A tryptophan on one strand of a cupin barrel offers a binder a broad aromatic surface to lean on. It belongs to the target here, the Cupin 2 conserved barrel domain protein from Aminomonas paucivorans.

Target sequence: MEDREPVVKRLKDLRCFTAPDGSHLAEVLHPHREELPGDGAFSLSWASVPPGGATLPHLLEGRTETYWYLEGSGAMTVGESRISVEAGTAVLVPPGTVQWVENPGPGTLAFLCLVSPPWTEESDRRA

The starting design was a 63-residue minibinder: QRFRIVPFPADSEGRARVYRERAEMLRREIAENPGMSGEERRGIEEAIRALERFIREEEAKLQ

The predicted pose of the binder on its target:
Amino acid sequence: MEDREPVVKRLKDLRCFTAPDGSHLAEVLHPHREELPGDGAFSLSWASVPPGGATLPHLLEGRTETYWYLEGSGAMTVGESRISVEAGTAVLVPPGTVQWVENPGPGTLAFLCLVSPPWTEESDRRA
Amino acid sequence: QRFRIVPFPADSEGRARVYRERAEMLRREIAENPGMSGEERRGIEEAIRALERFIREEEAKLQ
Repeated sequence: MEDREPVVKRLKDLRCFTAPDGSHLAEVLHPHREELPGDGAFSLSWASVPPGGATLPHLLEGRTETYWYLEGSGAMTVGESRISVEAGTAVLVPPGTVQWVENPGPGTLAFLCLVSPPWTEESDRRA
Repeated sequence: QRFRIVPFPADSEGRARVYRERAEMLRREIAENPGMSGEERRGIEEAIRALERFIREEEAKLQ
């Protein structure tokens, strides 16, 4: 096993889940789901919210989640704060803080989510 | 599914309705889960306060 080789991921090659509720998610890097070099300190996913959509409120216990917006614009609520977001916006969500995203626009709102420690289903609490 | 997507209405009446539904759902989560951690409960209470403010803002636009 050659830890010196880069791990390369391309979104078009990843399996994306489209649920009946219209969500679009791809796991890009997850140290619990594949062998990755490094210290296993985080997971990375890609997600999108369709036009006229919003995510339901949720929080992560014991994890910091950082959003990096790639495409589109909209609003994000973190705790009691509502934030305008657009491509090039970073939002750090502290552990235990409820969050959700709203896409009122006509285009797709897409973003990366970096979660440290790595995201687990047990950590994700739907508020 | 990590992110659950729901409709976000384009009009203030619709947005106020959705925000009310979300606040009620969150209140029910607290009531139905007495063993909920303090961290989770605090987070949910913050969200309810935000939703209540957003409802008032949307309703003000209807006046």

Its N-terminal segment paired with a target strand, while its second helix lay over that tryptophan, Trp100. Each variant changed the binder and was compared with the reference, the strongest design up to then. All structures and outcomes here were predicted, and none was tested experimentally.

## Variant 1: R2K, L51F

The model suggested that R2K with L51F left affinity much lower. Lys2 kept the salt bridge to the target's Glu65 but lost arginine's hydrogen bond to Ser45 and contact with Leu25. Phe51, like leucine, rested on the target's Trp100. Lysine's smaller set of hydrogen-bond donors may have mattered.

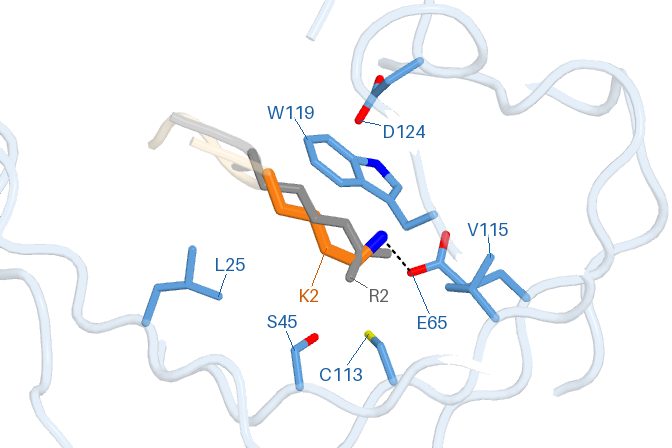
R2K near the target's Leu25, Ser45 and Glu65, with the old side chain gray, the new one orange and target residues blue. Only one of the repeated predictions is pictured each time, with dashes for its possible hydrogen bonds; a bond that most other predictions lack is treated as absent in the text.

## Variant 2: I5H, G43T

According to the model, I5H with G43T sharply decreased binding. Ile5 had nestled among the target's Val49, Pro50, Ala54 and Thr55, while Gly43 grazed Leu59 and Val98. The variant could not be placed reliably, so a poor fit for polar histidine or bulkier threonine remains a guess.

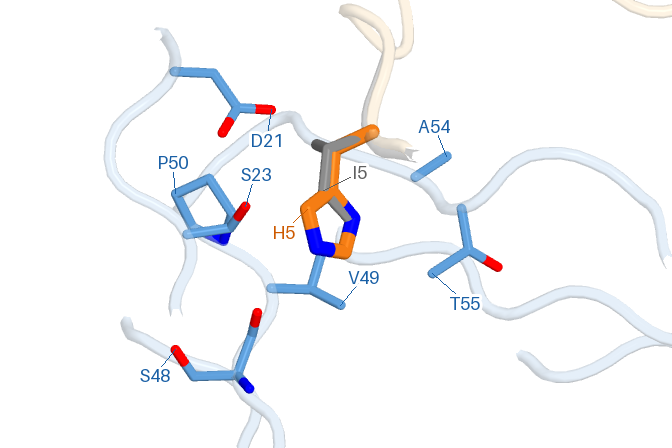
I5H beside the target's Asp21, Val49, Pro50 and Ala54.

## Variant 3: F3Y, E40G, L51M

The short version for F3Y, E40G and L51M: likely worse binding. Phe3 had filled a pocket including the target's Leu25, Ala47, Phe111 and Cys113. Tyr3 found no stable contact, perhaps because its hydroxyl did not fit. Gly40 also gave up a salt bridge to the target's Arg125, while Met51 stayed on Trp100.

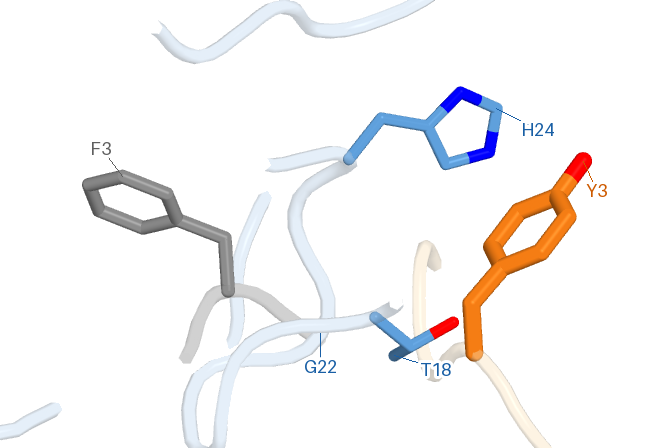
F3Y with the target's Thr18, Gly22 and His24, the old binder overlaid on the new pose.

## Variant 4: F8L, F54Y

F8L with F54Y was predicted to enhance affinity. Leu8 preserved the backbone hydrogen bond to the target's Gly52. Tyr54 stayed against the target's Arg82 and Trp100 and added a hydrogen bond to Thr77, a plausible benefit of a hydroxyl with a polar neighbor. Both changes entered the reference.

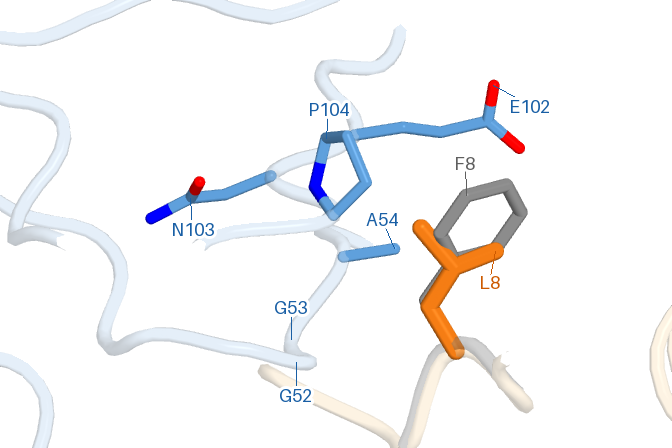
F8L near the target's Gly52, Glu102 and Pro104.

## Variant 5: E40D, A50L, E57M

Modelled affinity fell steeply with E40D, A50L and E57M. Asp40 gained a salt bridge to the target's Arg125, Leu50 pressed against Thr77 and Glu80, and Met57 lost glutamate's faint contact with Arg82. The binder's Tyr19 lost its hydrogen bond to that arginine, so the bulkier leucine may have shifted the helices.

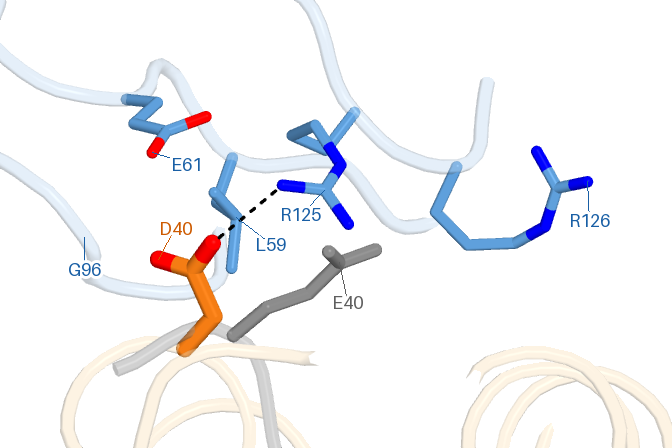
E40D near the target's Glu61 and Arg125.

## Variant 6: E46D, A50V

In the model, E46D with A50V left binding essentially unaffected. Asp46 kept a negative charge beside the target's Glu80, so any repulsion probably remained. Val50 reached the target's Glu80 and Trp100, which alanine had only skimmed, without evident benefit. The reference stood.

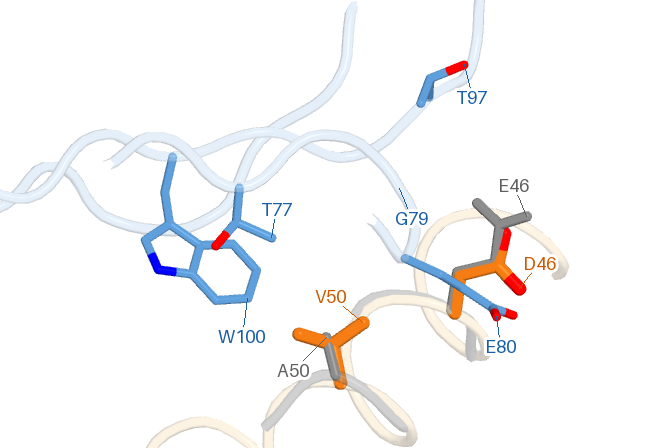
A50V and E46D near the target's Thr77, Glu80 and Trp100.

## Variant 7: R22A, A47I

For R22A with A47I, the forecast was much worse binding. Ala22 gave up most of arginine's contact with the target's Leu56 and Pro57. Ala47 had sat against the target's Val98 and Trp100, but Ile47 met Pro57, His58, Leu59 and Arg125 instead, suggesting that the larger side chain displaced the helix.

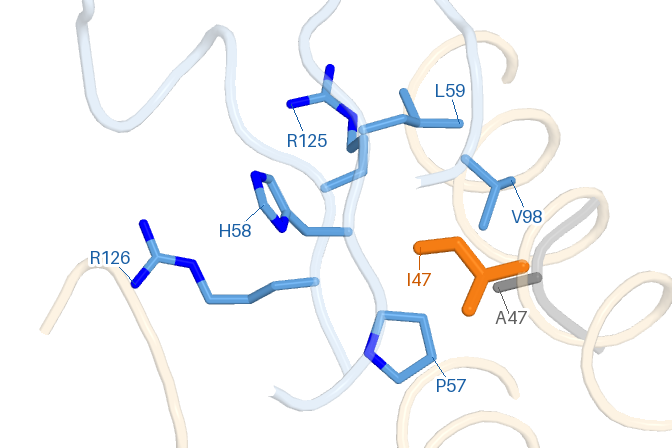
R22A's companion change, A47I, near the target's Pro57, Leu59 and Val98, the old binder overlaid on the new pose.

## Variant 8: L8T, Y54N

L8T with Y54N came out as strongly affinity-reducing in the prediction. Thr8 still bonded to the target's Gly52 backbone but no longer reached Glu102 or Pro104. Asn54 kept the hydrogen bond to the target's Thr77 but lost Trp100. Hydrogen bonds apparently could not make up for the missing nonpolar surface.

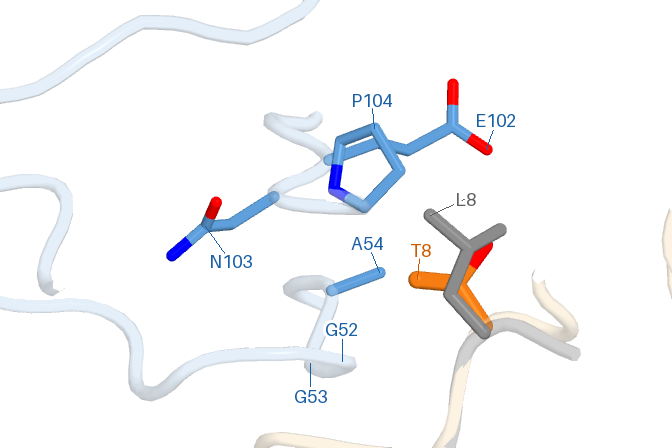
L8T near the target's Gly52, Ala54 and Glu102.

## Variant 9: I5E, E39A, E46T

The model suggested far lower affinity for I5E, E39A and E46T. Glu5 put a charge into isoleucine's largely nonpolar niche, beside the target's negative Asp21, a likely liability. Ala39 lost a hydrogen bond to the target's Gly96 backbone, while Thr46 removed a negative charge near Glu80.

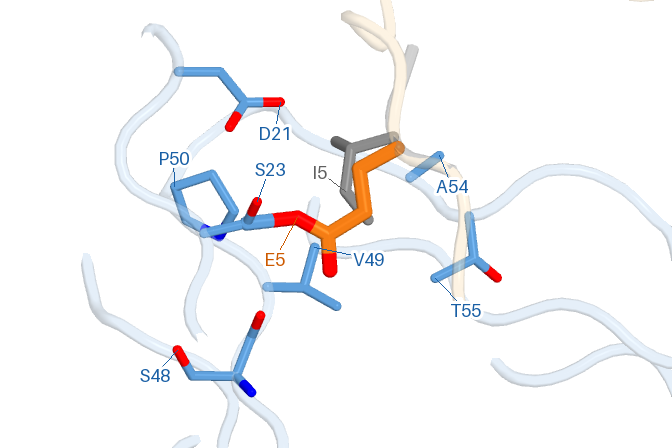
I5E beside the target's Asp21, Ser23 and Val49.

## Variant 10: R22N, L51F, E57I

According to the model, R22N, L51F and E57I left binding about unchanged. Asn22 kept the target's Pro57 but lost Leu56, Phe51 touched Pro57 as well as Trp100, and Ile57 made no lasting contact. The reference stayed. Phenylalanine's tolerance here hints that R2K was the costlier change in variant 1.

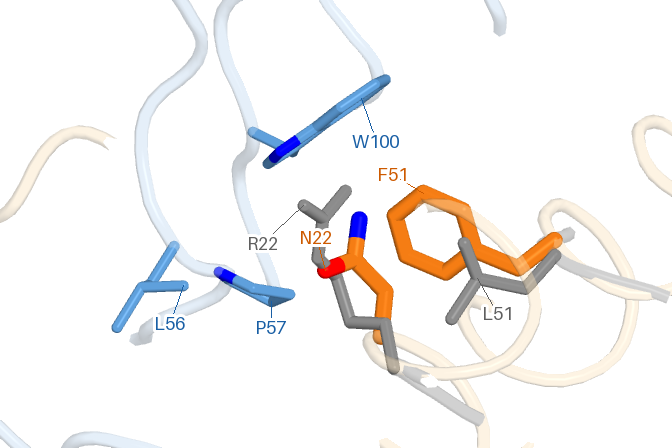
R22N and L51F with the target's Leu56, Pro57 and Trp100.

## Variant 11: R2A, E46L, R49Y

R2A, E46L and R49Y likely meant worse binding. Ala2 dropped arginine's bonds to the target's Ser45 and Glu65, although the binder's Gln1 picked up Ser45. Leu46 still touched the target's Glu80, but Tyr49 forfeited the salt bridge to it. Losing two charge pairs may explain the decline.

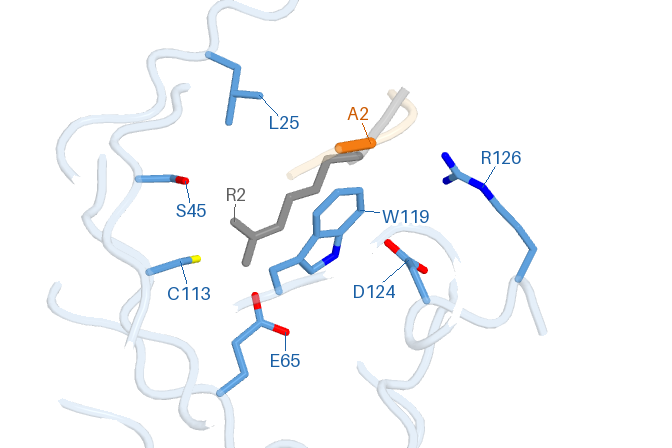
R2A near the target's Ser45, Glu65 and Trp119.

## Variant 12: R4Y, R22M

The prediction marked R4Y with R22M as affinity-enhancing. Arg4 had placed a positive charge near the target's Arg126. Tyr4 lay against that residue instead, presumably easing repulsion, and kept the backbone bond to Leu56. Met22 traded the target's Leu56 for Trp100 while holding Pro57, nonpolar company that suits methionine. Both changes were carried forward.

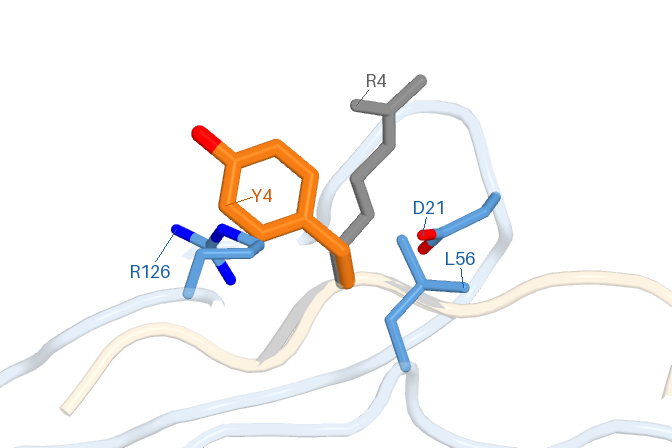
R4Y with the target's Asp21, Leu56 and Arg126.

## Variant 13: R2E, A50D, R53I

The model put affinity much lower after R2E, A50D and R53I. Glu2 gained a salt bridge to the target's Arg126 but lost Trp119 and sat near negative Glu121. Asp50 brought an acid against the target's Glu80, and Ile53 lost arginine's hydrogen bond to the Glu80 backbone. Those costs seemingly outweighed the new bridge.

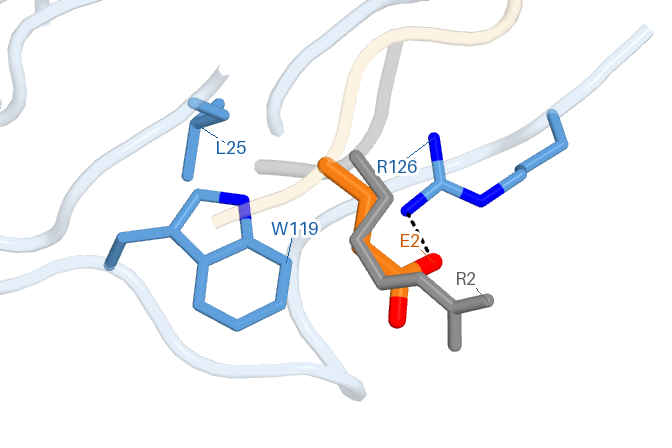
R2E near the target's Leu25, Trp119 and Arg126.

## Variant 14: L8M, E29Q, E46K

Computed binding increased with L8M, E29Q and E46K. Met8 matched leucine's contacts. Gln29 added contact with the target's Arg126 and a hydrogen bond to the backbone of Ala127, using an amide donor that glutamate lacks. Lys46 replaced a negative charge beside the target's Glu80, probably relieving repulsion. All three joined the reference, though their separate contributions are unknown.

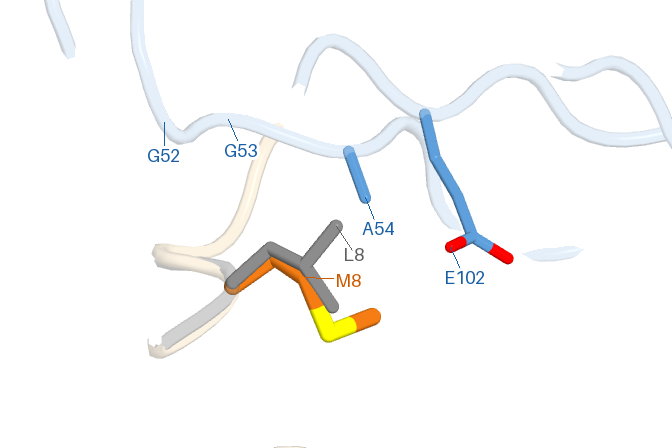
L8M near the target's Gly52, Ala54 and Glu102.

## Variant 15: R2W, V6I

The short version for R2W with V6I: likely no change. Arg2 by now held the target's Arg126 only through a backbone bond, which Trp2 could also supply. Ile6 kept valine's backbone pairing with the target's Ala54 and added a little contact there. The reference was retained.

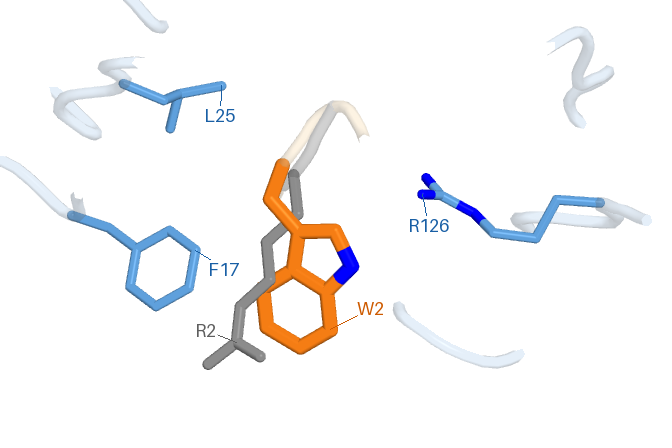
R2W near the target's Phe17, Leu25 and Arg126.

## Variant 16: I5E, K46R

I5E with K46R was predicted to reduce affinity greatly. Arg46 touched the target's Glu80 just as lysine had. Glu5 gained a hydrogen bond to the target's Ser23 backbone but lost Pro50 and again sat near Asp21, making it the likelier cause. The binder's Gln1 also lost contacts with the target's Leu25, Glu27 and Ser45.

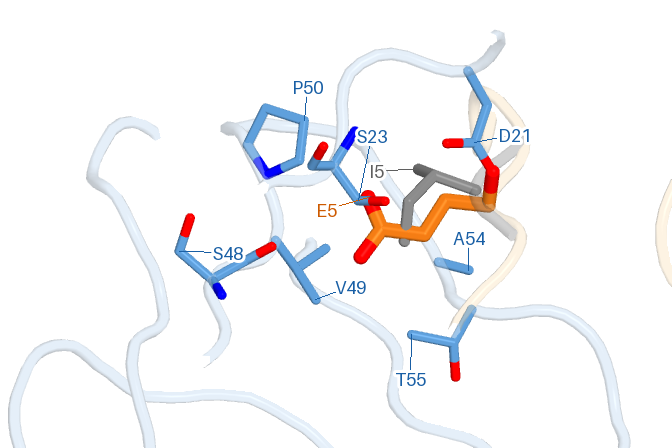
I5E beside the target's Asp21, Ser23 and Pro50.

## What this target wants

Variant 14 was the best overall, with a confidently modelled interface and far better predicted binding than the start. It carried R4Y, F8M, R22M, E29Q, E46K and F54Y.

Final sequence: QRFYIVPMPADSEGRARVYREMAEMLRRQIAENPGMSGEERRGIEKAIRALERYIREEEAKLQ

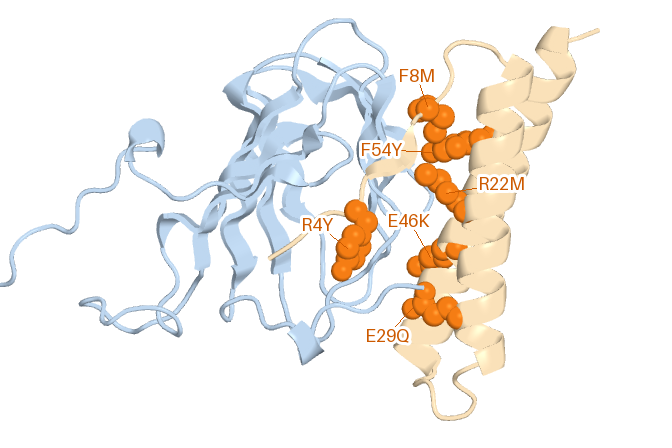
The final complex, with the target pale blue, the binder pale orange and side chains that differ from the start as orange spheres.

The predictions favored two hydrophobic anchors on the binder: Phe3 in the pocket around the target's Phe111, and Ile5 beside Val49. Around them, binder positions 4, 6 and 8 made backbone bonds, with tyrosine favored at 4 and leucine or methionine at 8. Arginine at 2 seemed useful while it reached the target's Ser45 and Glu65, which Gln1 bonded to in the final design.

On the helices, the model favored nonpolar Met22 and Leu51 plus aromatic Tyr54 around the target's Trp100, a small residue at 47, and Gln29 by the target's C-terminus. Near the target's Glu80, it favored Lys46, Arg49 and Arg53.

Since changes always came in groups, the warnings are inferences too. The predictions argued against polar or charged residues at binder position 5, a hydroxyl on the ring at 3, short polar residues at 8 and 54, bulk at 47, and added acid near the target's Glu80.